Designing a nanobody against a TfoX C-terminal domain-containing protein

The target is a TfoX C-terminal domain-containing protein from Catenulispora: MSSTETVTLIQNAVNIGPVLTQRLRDVGVTTLDEVRERGAIEVWQLIAHTAEGNECAHMLLALEGALRGQRWTSIPRSERDALLVEVGLKDASELRAPKKR

The starting nanobody, numbered sequentially along its chain, is: AVQLQASGGGFVQPGGSLRLSCAASGFDKPFYVMGWFRQAPGKEREFVSAITKFNLFQYYADSVKGRFTISRDNSKNTVYLQMNSLRAEDTATYYCAAGNRFVLGDAGGYDYWGQGTQVTVSS

Predicted complex (target, then binder):
Amino acid sequence: MSSTETVTLIQNAVNIGPVLTQRLRDVGVTTLDEVRERGAIEVWQLIAHTAEGNECAHMLLALEGALRGQRWTSIPRSERDALLVEVGLKDASELRAPKKR
Amino acid sequence: AVQLQASGGGFVQPGGSLRLSCAASGFDKPFYVMGWFRQAPGKEREFVSAITKFNLFQYYADSVKGRFTISRDNSKNTVYLQMNSLRAEDTATYYCAAGNRFVLGDAGGYDYWGQGTQVTVSS
């Protein structure tokens, strides 16, 4: 007996408002599973040109948070920083050893 | 289907070294994060180390910093853990894990898991 997976439309995912929904639709991303298959960084790369500065960084964090099912502000600071360094939006010199809570 | 195959465990004296490896198959691209967790009998699974895909940044639990070194080979979709200065408390089953969410120390964030390899450090 197989179970049917629930499809989560991207507009219904955590962190994903109307503007980001449309940007994702414009590049053919309409479900959360499509983001999960590619990962947040690769999906973000498709739409990064649509935003600048802090908005561009927030789009990446929003996508990562959506994959986690949580608001992006709830992602631990160390992991947010590591993600931004991974894509070149933050210098590696700004990373410190992970802090205890 | 994605499969992770961990190997390199064994029996070692305190102060000794082991090198674990974990090869992923069934996925065409390197994972965003690969890592190691461990679980001793009667204890909860705990984070050991993780490494990222693009910049190869290395993350460690405090208990293993300075003694363990994680590395990866993206062309082989393989992660390694060099374990030096082993102690009795390092005895555990070591599990490799991988995923495309950018989660470092939370086991729940990894989508794929290996079967584990036993490391036993006998005093």
């Amino acid at each position: 007996m197989s179970s049917t997976e629930t499809v989560t439309l991207i507009q219904n995912a955590v962190n994903i408002g109307p503007v980001l929904t449309q940007r994702l639709r414009d590049v053919g991303v309409t479900t959360l599973d499509e983001v999960r298959e590619r990962g947040a960084i690769e999906v973000w790369q498709l739409i990064a040109h649509t935003a600048e500065g802090n908005e561009c960084a927030h789009m990446l964090l929003a996508l990562e948070g959506a994959l986690r099912g949580q608001r992006w502000t709830s992602i631990p600071r160390s992991e947010r920083d590591a993600l931004l360094v991974e894509v070149g939006l933050k210098d590696a010199s700004e990373l410190r050893a992970p802090k205890k809570r | 289907a994605v499969q992770l195959q961990a190997s390199g465990g064994g029996f070692v004296q305190p102060g000794g070294s082991l090198r674990l490896s974990c090869a992923a198959s069934g996925f065409d691209k390197p994972f965003y994060v690969m890592g190691w967790f461990r679980q001793a009998p009667g204890k909860e699974r705990e984070f050991v180390s993780a490494i990222t895909k693009f910049n190869l940044f290395q993350y460690y639990a405090d208990s293993v910093k300075g003694r363990f070194t994680i590395s990866r080979d993206n062309s082989k979709n393989t992660v390694y853990l060099q374990m030096n200065s082993l102690r009795a408390e390092d005895t555990a089953t070591y599990y490799c894990a991988a995923g495309n969410r950018f989660v470092l120390g939370d086991a729940g964030g990894y989508d794929y898991w290996g079967q584990g390899t036993q490391v036993t450090v006998s005093s």

However plausible they look, the structures and binding effects described here are all predictions, not measurements.

What happens when the binder takes F54R in CDR2 and R101L in CDR3? The pair comes out ahead in the prediction and is carried forward. R54 keeps the phenylalanine's packing and backbone hydrogen bond with target E86 but leaves target I41, which binder F102 now touches. L101 rests against target L67 as the arginine did, and may suit that nonpolar neighbor better. The gain comes despite lost contacts, including the salt bridge from binder K53 to target E42, and cannot be assigned to either mutation alone.

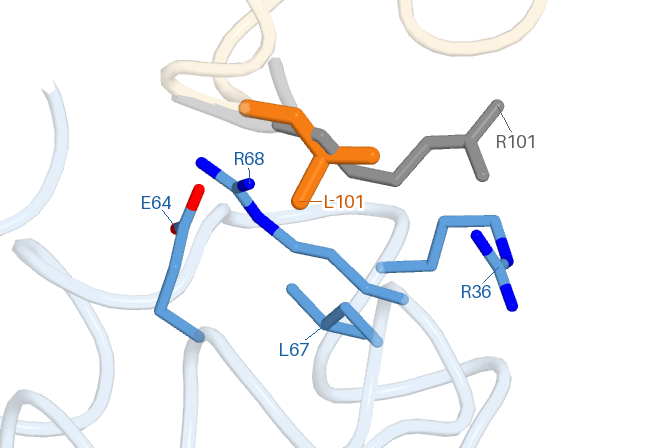
R101L is shown with the old side chain in gray, the new one in orange, and target R36, E64, L67 and R68 in blue. Dashes in these pictures mark polar contacts in a single prediction; a bond that most other predictions lack is treated as absent in the text.

How do N100R and F102L, both in CDR3, fare on top of that? They too come out ahead in the prediction, giving a new best design so far. N100 only grazed the target, whereas the longer arginine hydrogen-bonds to the backbone of target R36 and E37. L102 gives up target I41 but keeps the backbone hydrogen bonds to E64 and R68 and the packing against A82, L83 and E86. The pose also shifts, moving binder K29's salt bridge from target E42 to E37, so the benefit has several possible sources.

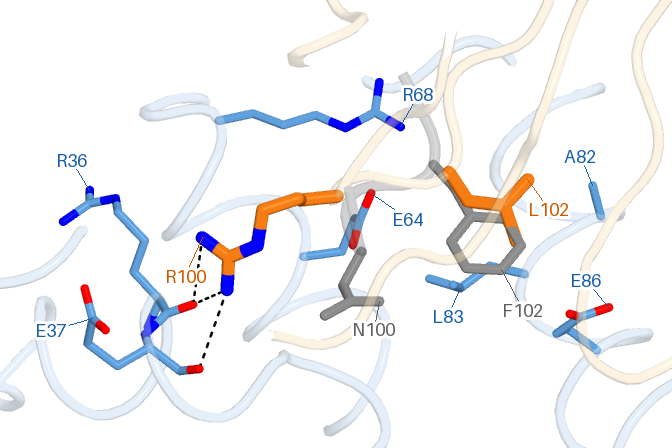
N100R and F102L appear with target R36, E37, E64, R68, A82, L83 and E86.

What about aromatic rings in CDR3, with R100W and L101Y? The prediction puts this step far behind. R100 was bonded to the target's backbone and L101 lay against target E64 and L67, but the variant cannot be placed reliably. Tryptophan may lack arginine's flexible reach, or the rings may be too bulky.

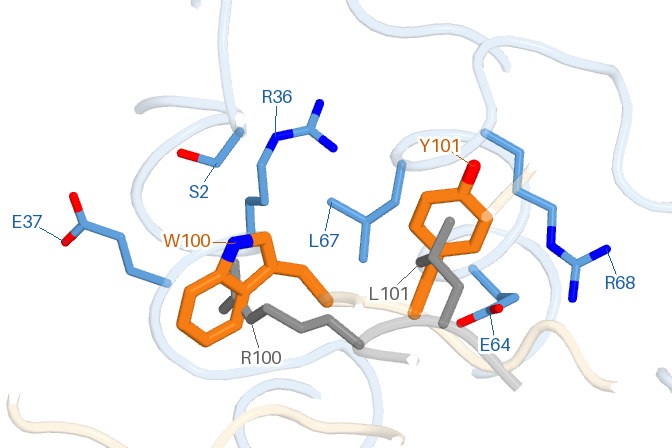
R100W and L101Y are drawn near target R36, E37, E64, L67 and R68.

And L101Y by itself? It also comes out far behind, with no dependable pose. Tyrosine is enough to do the damage, perhaps because its rigid ring fits poorly where leucine meets target E64 and L67. The effect of R100W alone remains unknown.

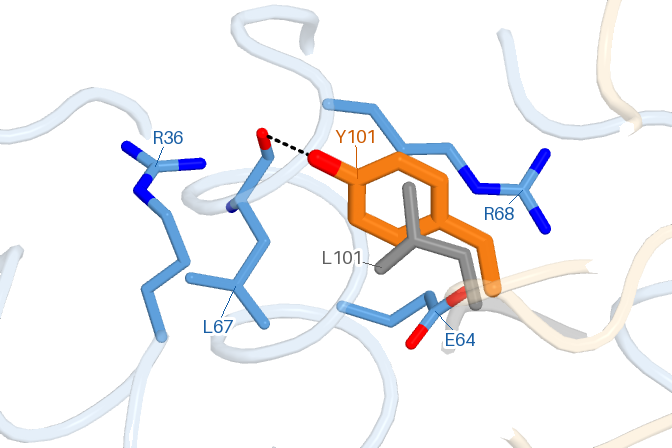
L101Y is shown among target R36, E64, L67 and R68.

Where do Y32F in CDR1 and R54E in CDR2 leave the design? Far behind in the prediction, and without a trustworthy pose. Y32 lay along target G39, I41 and E42, hydrogen-bonding to E42 and to the backbone of A40 and I41, and phenylalanine has no hydroxyl for such bonds. R54 sat against target E86, where a glutamate would bring like charges together. Either mutation could be responsible.

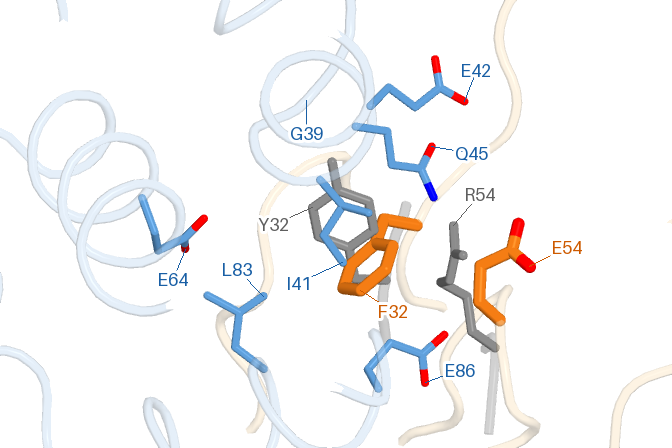
Y32F and R54E appear with target residues including G39, I41, E42 and E86.

What if Y32F is paired instead with F57L in CDR2? Again the variant comes out far behind, its placement uncertain. F57 covered target V85 and A92, a nonpolar patch that the smaller leucine may reach less well. Since both of these losing pairs contain Y32F, suspicion falls on the missing hydroxyl, though neither step isolates it.

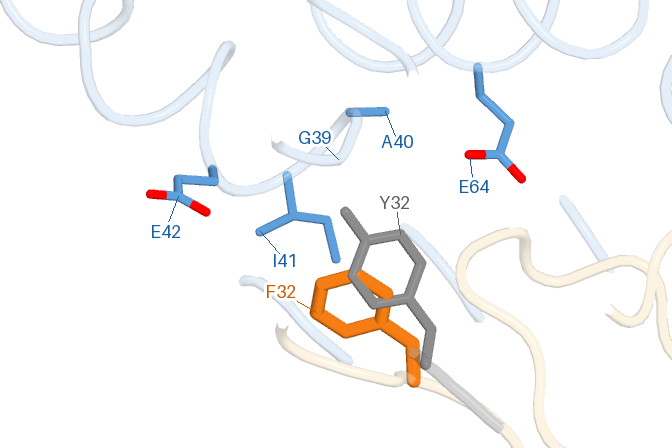
Y32F is drawn beside target G39, A40, I41, E42 and E64.

How does the CDR3 mutation V103R do? In the prediction it lands far behind, and no convincing complex emerges. The valine only brushed target R68 and E79, so its contacts do not explain the size of the loss. Arginine could in principle pair with E79, but it may instead crowd the loop or be repelled by R68.

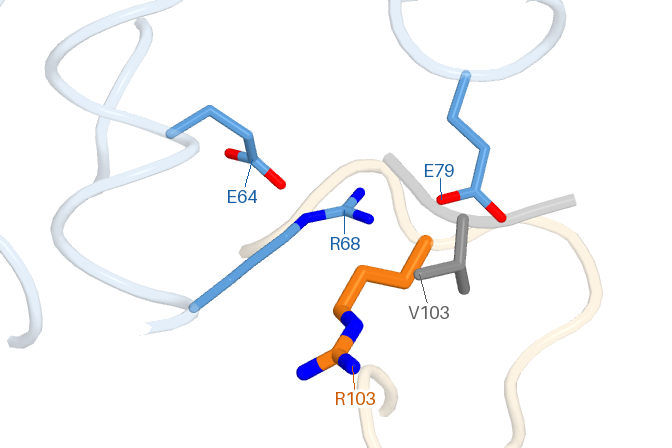
V103R is shown with target E64, R68 and E79.

What does K29F do in CDR1? It comes out far behind the best design so far. The lysine leaned on target E37 and formed a salt bridge with it, while the variant has no reliable pose. An oily ring probably makes a poor substitute for a flexible, charged side chain beside this acidic surface.

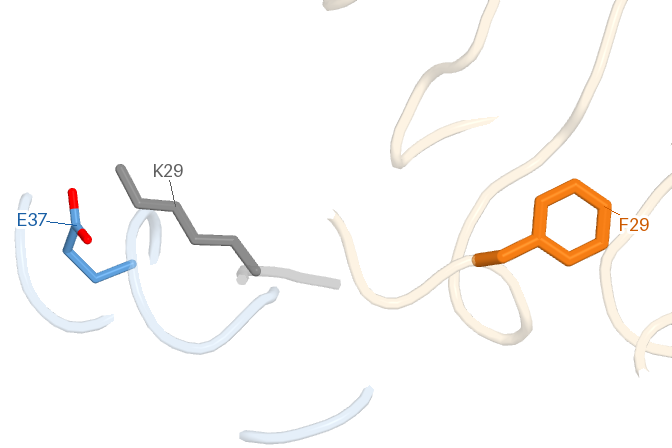
K29F, laid onto the earlier design's pose, appears beside target E37.

What follows from L102E, in CDR3? The design falls far behind in the prediction and can no longer be docked with confidence. Phenylalanine and leucine both fitted against target A82, L83 and E86. Glutamate could still offer its backbone for hydrogen bonds, but would likely bury a charge on a partly nonpolar patch, next to another acid.

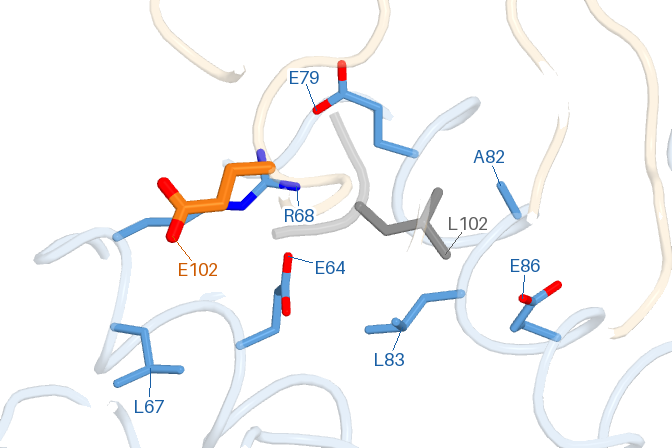
L102E is overlaid on the earlier pose, with target residues including E64, R68, A82, L83 and E86.

How does the design respond to T52K in CDR2? It comes out far behind, with its position on the target unresolved. T52 both touched and hydrogen-bonded to target E86. Lysine offers a complementary charge, but it is probably too long for a spot where the short threonine already reaches its partner.

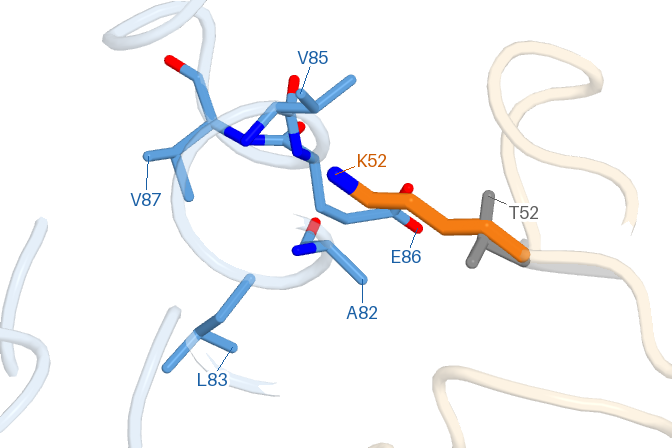
T52K is placed on the earlier pose near target A82, L83, V85, E86 and V87.

What of N55Q in CDR2 together with V103R in CDR3? This pair finishes far behind in the prediction and yields no credible pose. N55 hydrogen-bonded to the backbone of target V85 and E86, a geometry the longer glutamine might upset. However, V103R already loses heavily alone, so this step says little about glutamine.

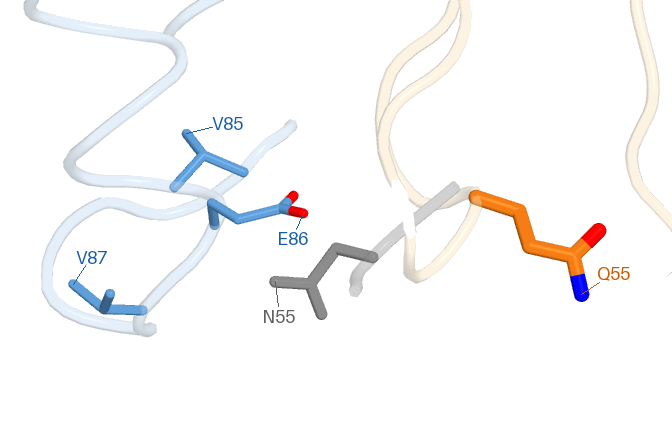
N55Q, superimposed on the earlier pose, is shown with target V85, E86 and V87.

What comes of L101R and L104N, both in CDR3? The variant comes out far behind, with no arrangement that can be trusted. L101 lay against target E64 and L67, while L104 rested on S78 and E79 and bonded to E79 through its backbone. Both mutations replace nonpolar packing surface with polar groups. Arginine at 101 was compatible with the starting pose, so L104N or the since-altered surroundings may matter here.

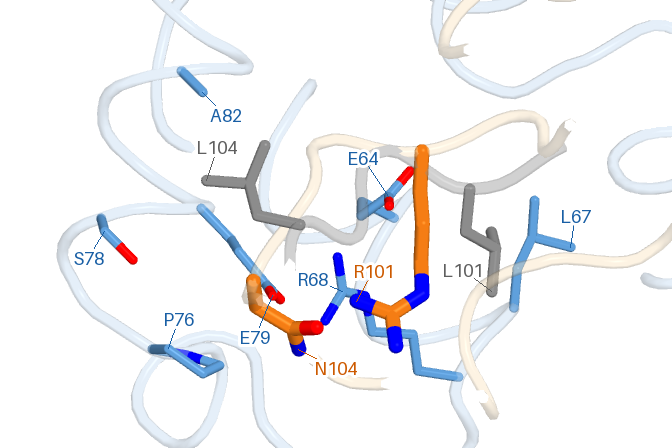
L101R and L104N are laid onto the earlier pose, with target residues including E64, L67, S78 and E79.

What is the effect of K53G in CDR2? It comes out far ahead in the prediction and becomes the best design so far. The lysine had already lost its salt bridge, leaving a backbone hydrogen bond to target E86 that glycine also makes. Elsewhere, binder N55 now nestles against target V85, and binder R100 bonds to the backbone of target R38. Binder K29 loses its salt bridge to target E37, and binder P30 its packing against target R38 and E42. Removing an idle side chain may relieve crowding or let the loop settle more comfortably, although the contacts alone do not explain so large a gain.

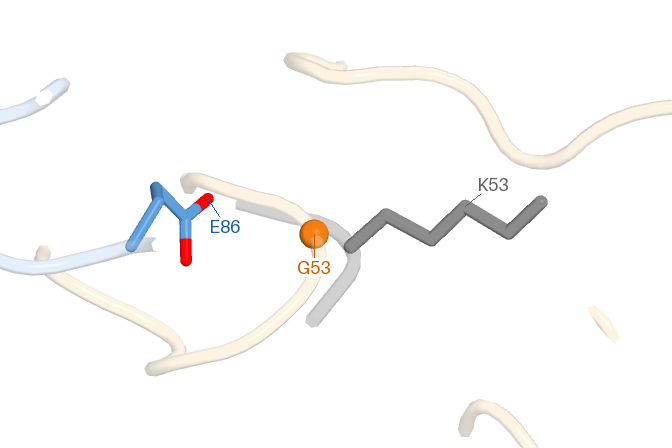
K53G is shown next to target E86.

How do N55A in CDR2 and G109L in CDR3 compare with that? They come out about level in the prediction and are not kept. A55 retains the backbone hydrogen bond to target E86 but loses touch with V85. L109 reaches target R68, where the glycine had no lasting contact. A loss and a gain may cancel, or both may be minor.

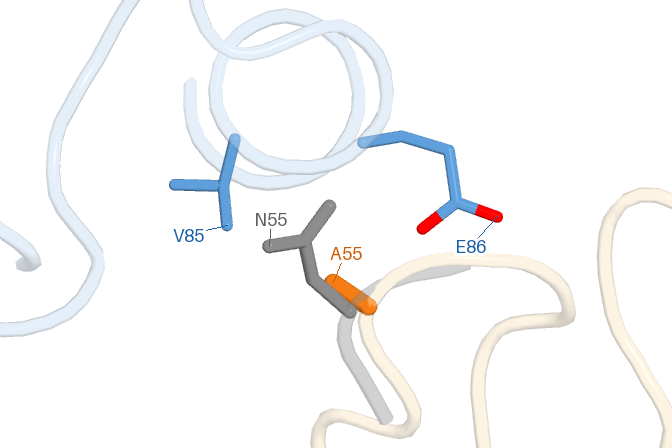
N55A appears with target V85 and E86.

What happens with F31K in CDR1 and V103T in CDR3? The prediction leaves them far behind, without a reliable pose. F31 had no consistent contact with the target, and V103 only skimmed target R68 and E79. Threonine is close to valine in size but more polar. The contacts offer no clear explanation.

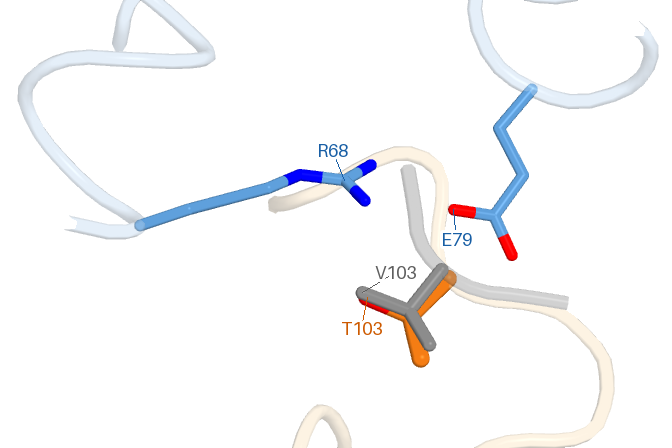
V103T is overlaid on the earlier pose beside target R68 and E79.

And F31K alone? It too comes out far behind and cannot be placed with confidence, so V103T is not needed for the loss. F31 may support the shape of CDR1 and help position its neighbor Y32, though that is an inference. A residue can evidently matter without steadily touching the target.

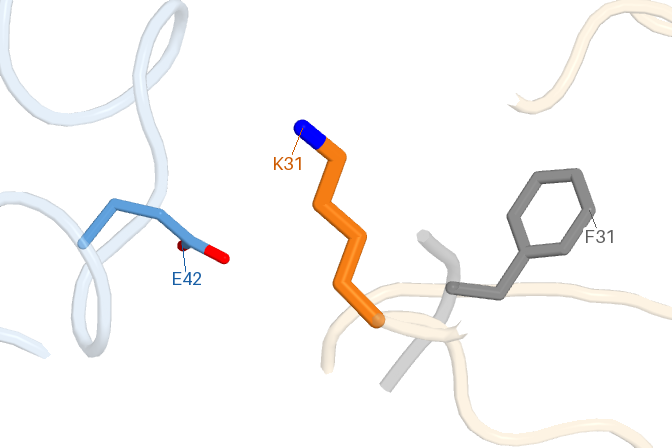
F31K, set on the earlier pose, is drawn with target E42.

What if F31K is combined with N55A? This step comes out far behind in the prediction, again with an uncertain pose. Alanine trims the side chain that met target V85, but it was tolerated alongside G109L, and F31K alone suffices for a loss of this size.

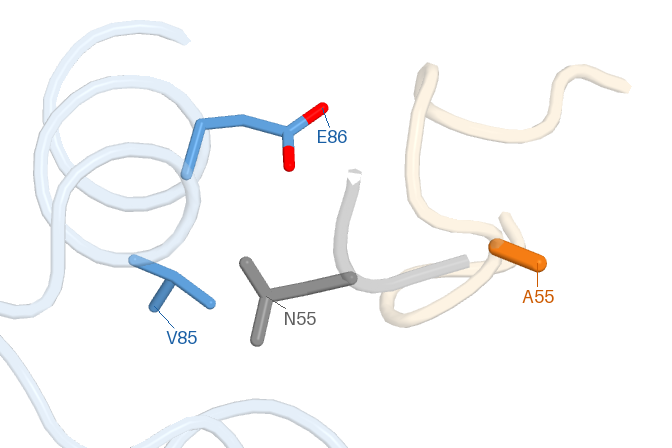
N55A is laid onto the earlier pose next to target V85 and E86.

The best design overall carries K53G, F54R, N100R, R101L and F102L. It comes out far ahead of the start in the prediction, has a confidently modelled interface, and reads: AVQLQASGGGFVQPGGSLRLSCAASGFDKPFYVMGWFRQAPGKEREFVSAITGRNLFQYYADSVKGRFTISRDNSKNTVYLQMNSLRAEDTATYYCAAGRLLVLGDAGGYDYWGQGTQVTVSS

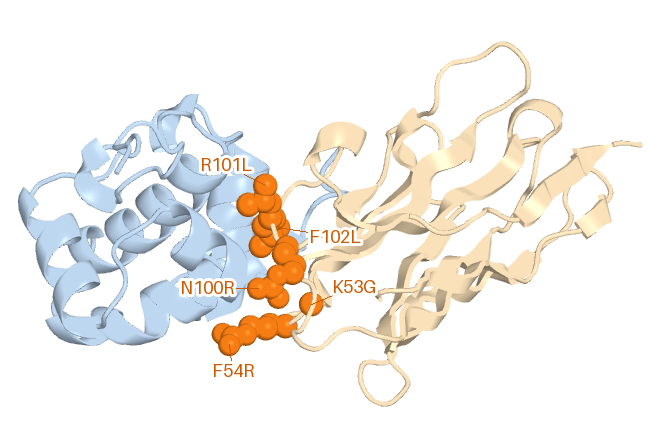
The whole final complex shows the target in pale blue, the binder in pale orange, and the side chains that differ from the start as orange spheres.

What, then, does this target want from a binder? The predictions favor a CDR2 gathered around target E86, with a short hydrogen-bonding side chain at binder position 52 and backbone bonds from 53 to 55. Glycine at 53 is the only gain traced to a single mutation. Arginine at 54 lies against the same glutamate, and F57 extends the interface to target L95 and R96. In CDR1, they favor tyrosine at 32, packing and hydrogen-bonding along target G39 to E42, with binder K29 and F31 left in place.

In CDR3, the favored arrangement is an arginine at 100 that reaches the backbone of target E37 and R38, followed by leucines. Binder L101 meets target E64, L67 and R68, L102 meets A82, L83 and E86, and L104 meets S78 and E79, with the backbones of 102 and 104 adding hydrogen bonds.

The predictions argue against tyrosine at binder position 101, glutamate at 102, phenylalanine at 29 and, less directly, losing the hydroxyl at 32. Although the site is rich in glutamates, they also disfavor lysine at 31 or 52 and arginine at 103. Positive charge appears to suit this surface only where the side chain has both room and a partner.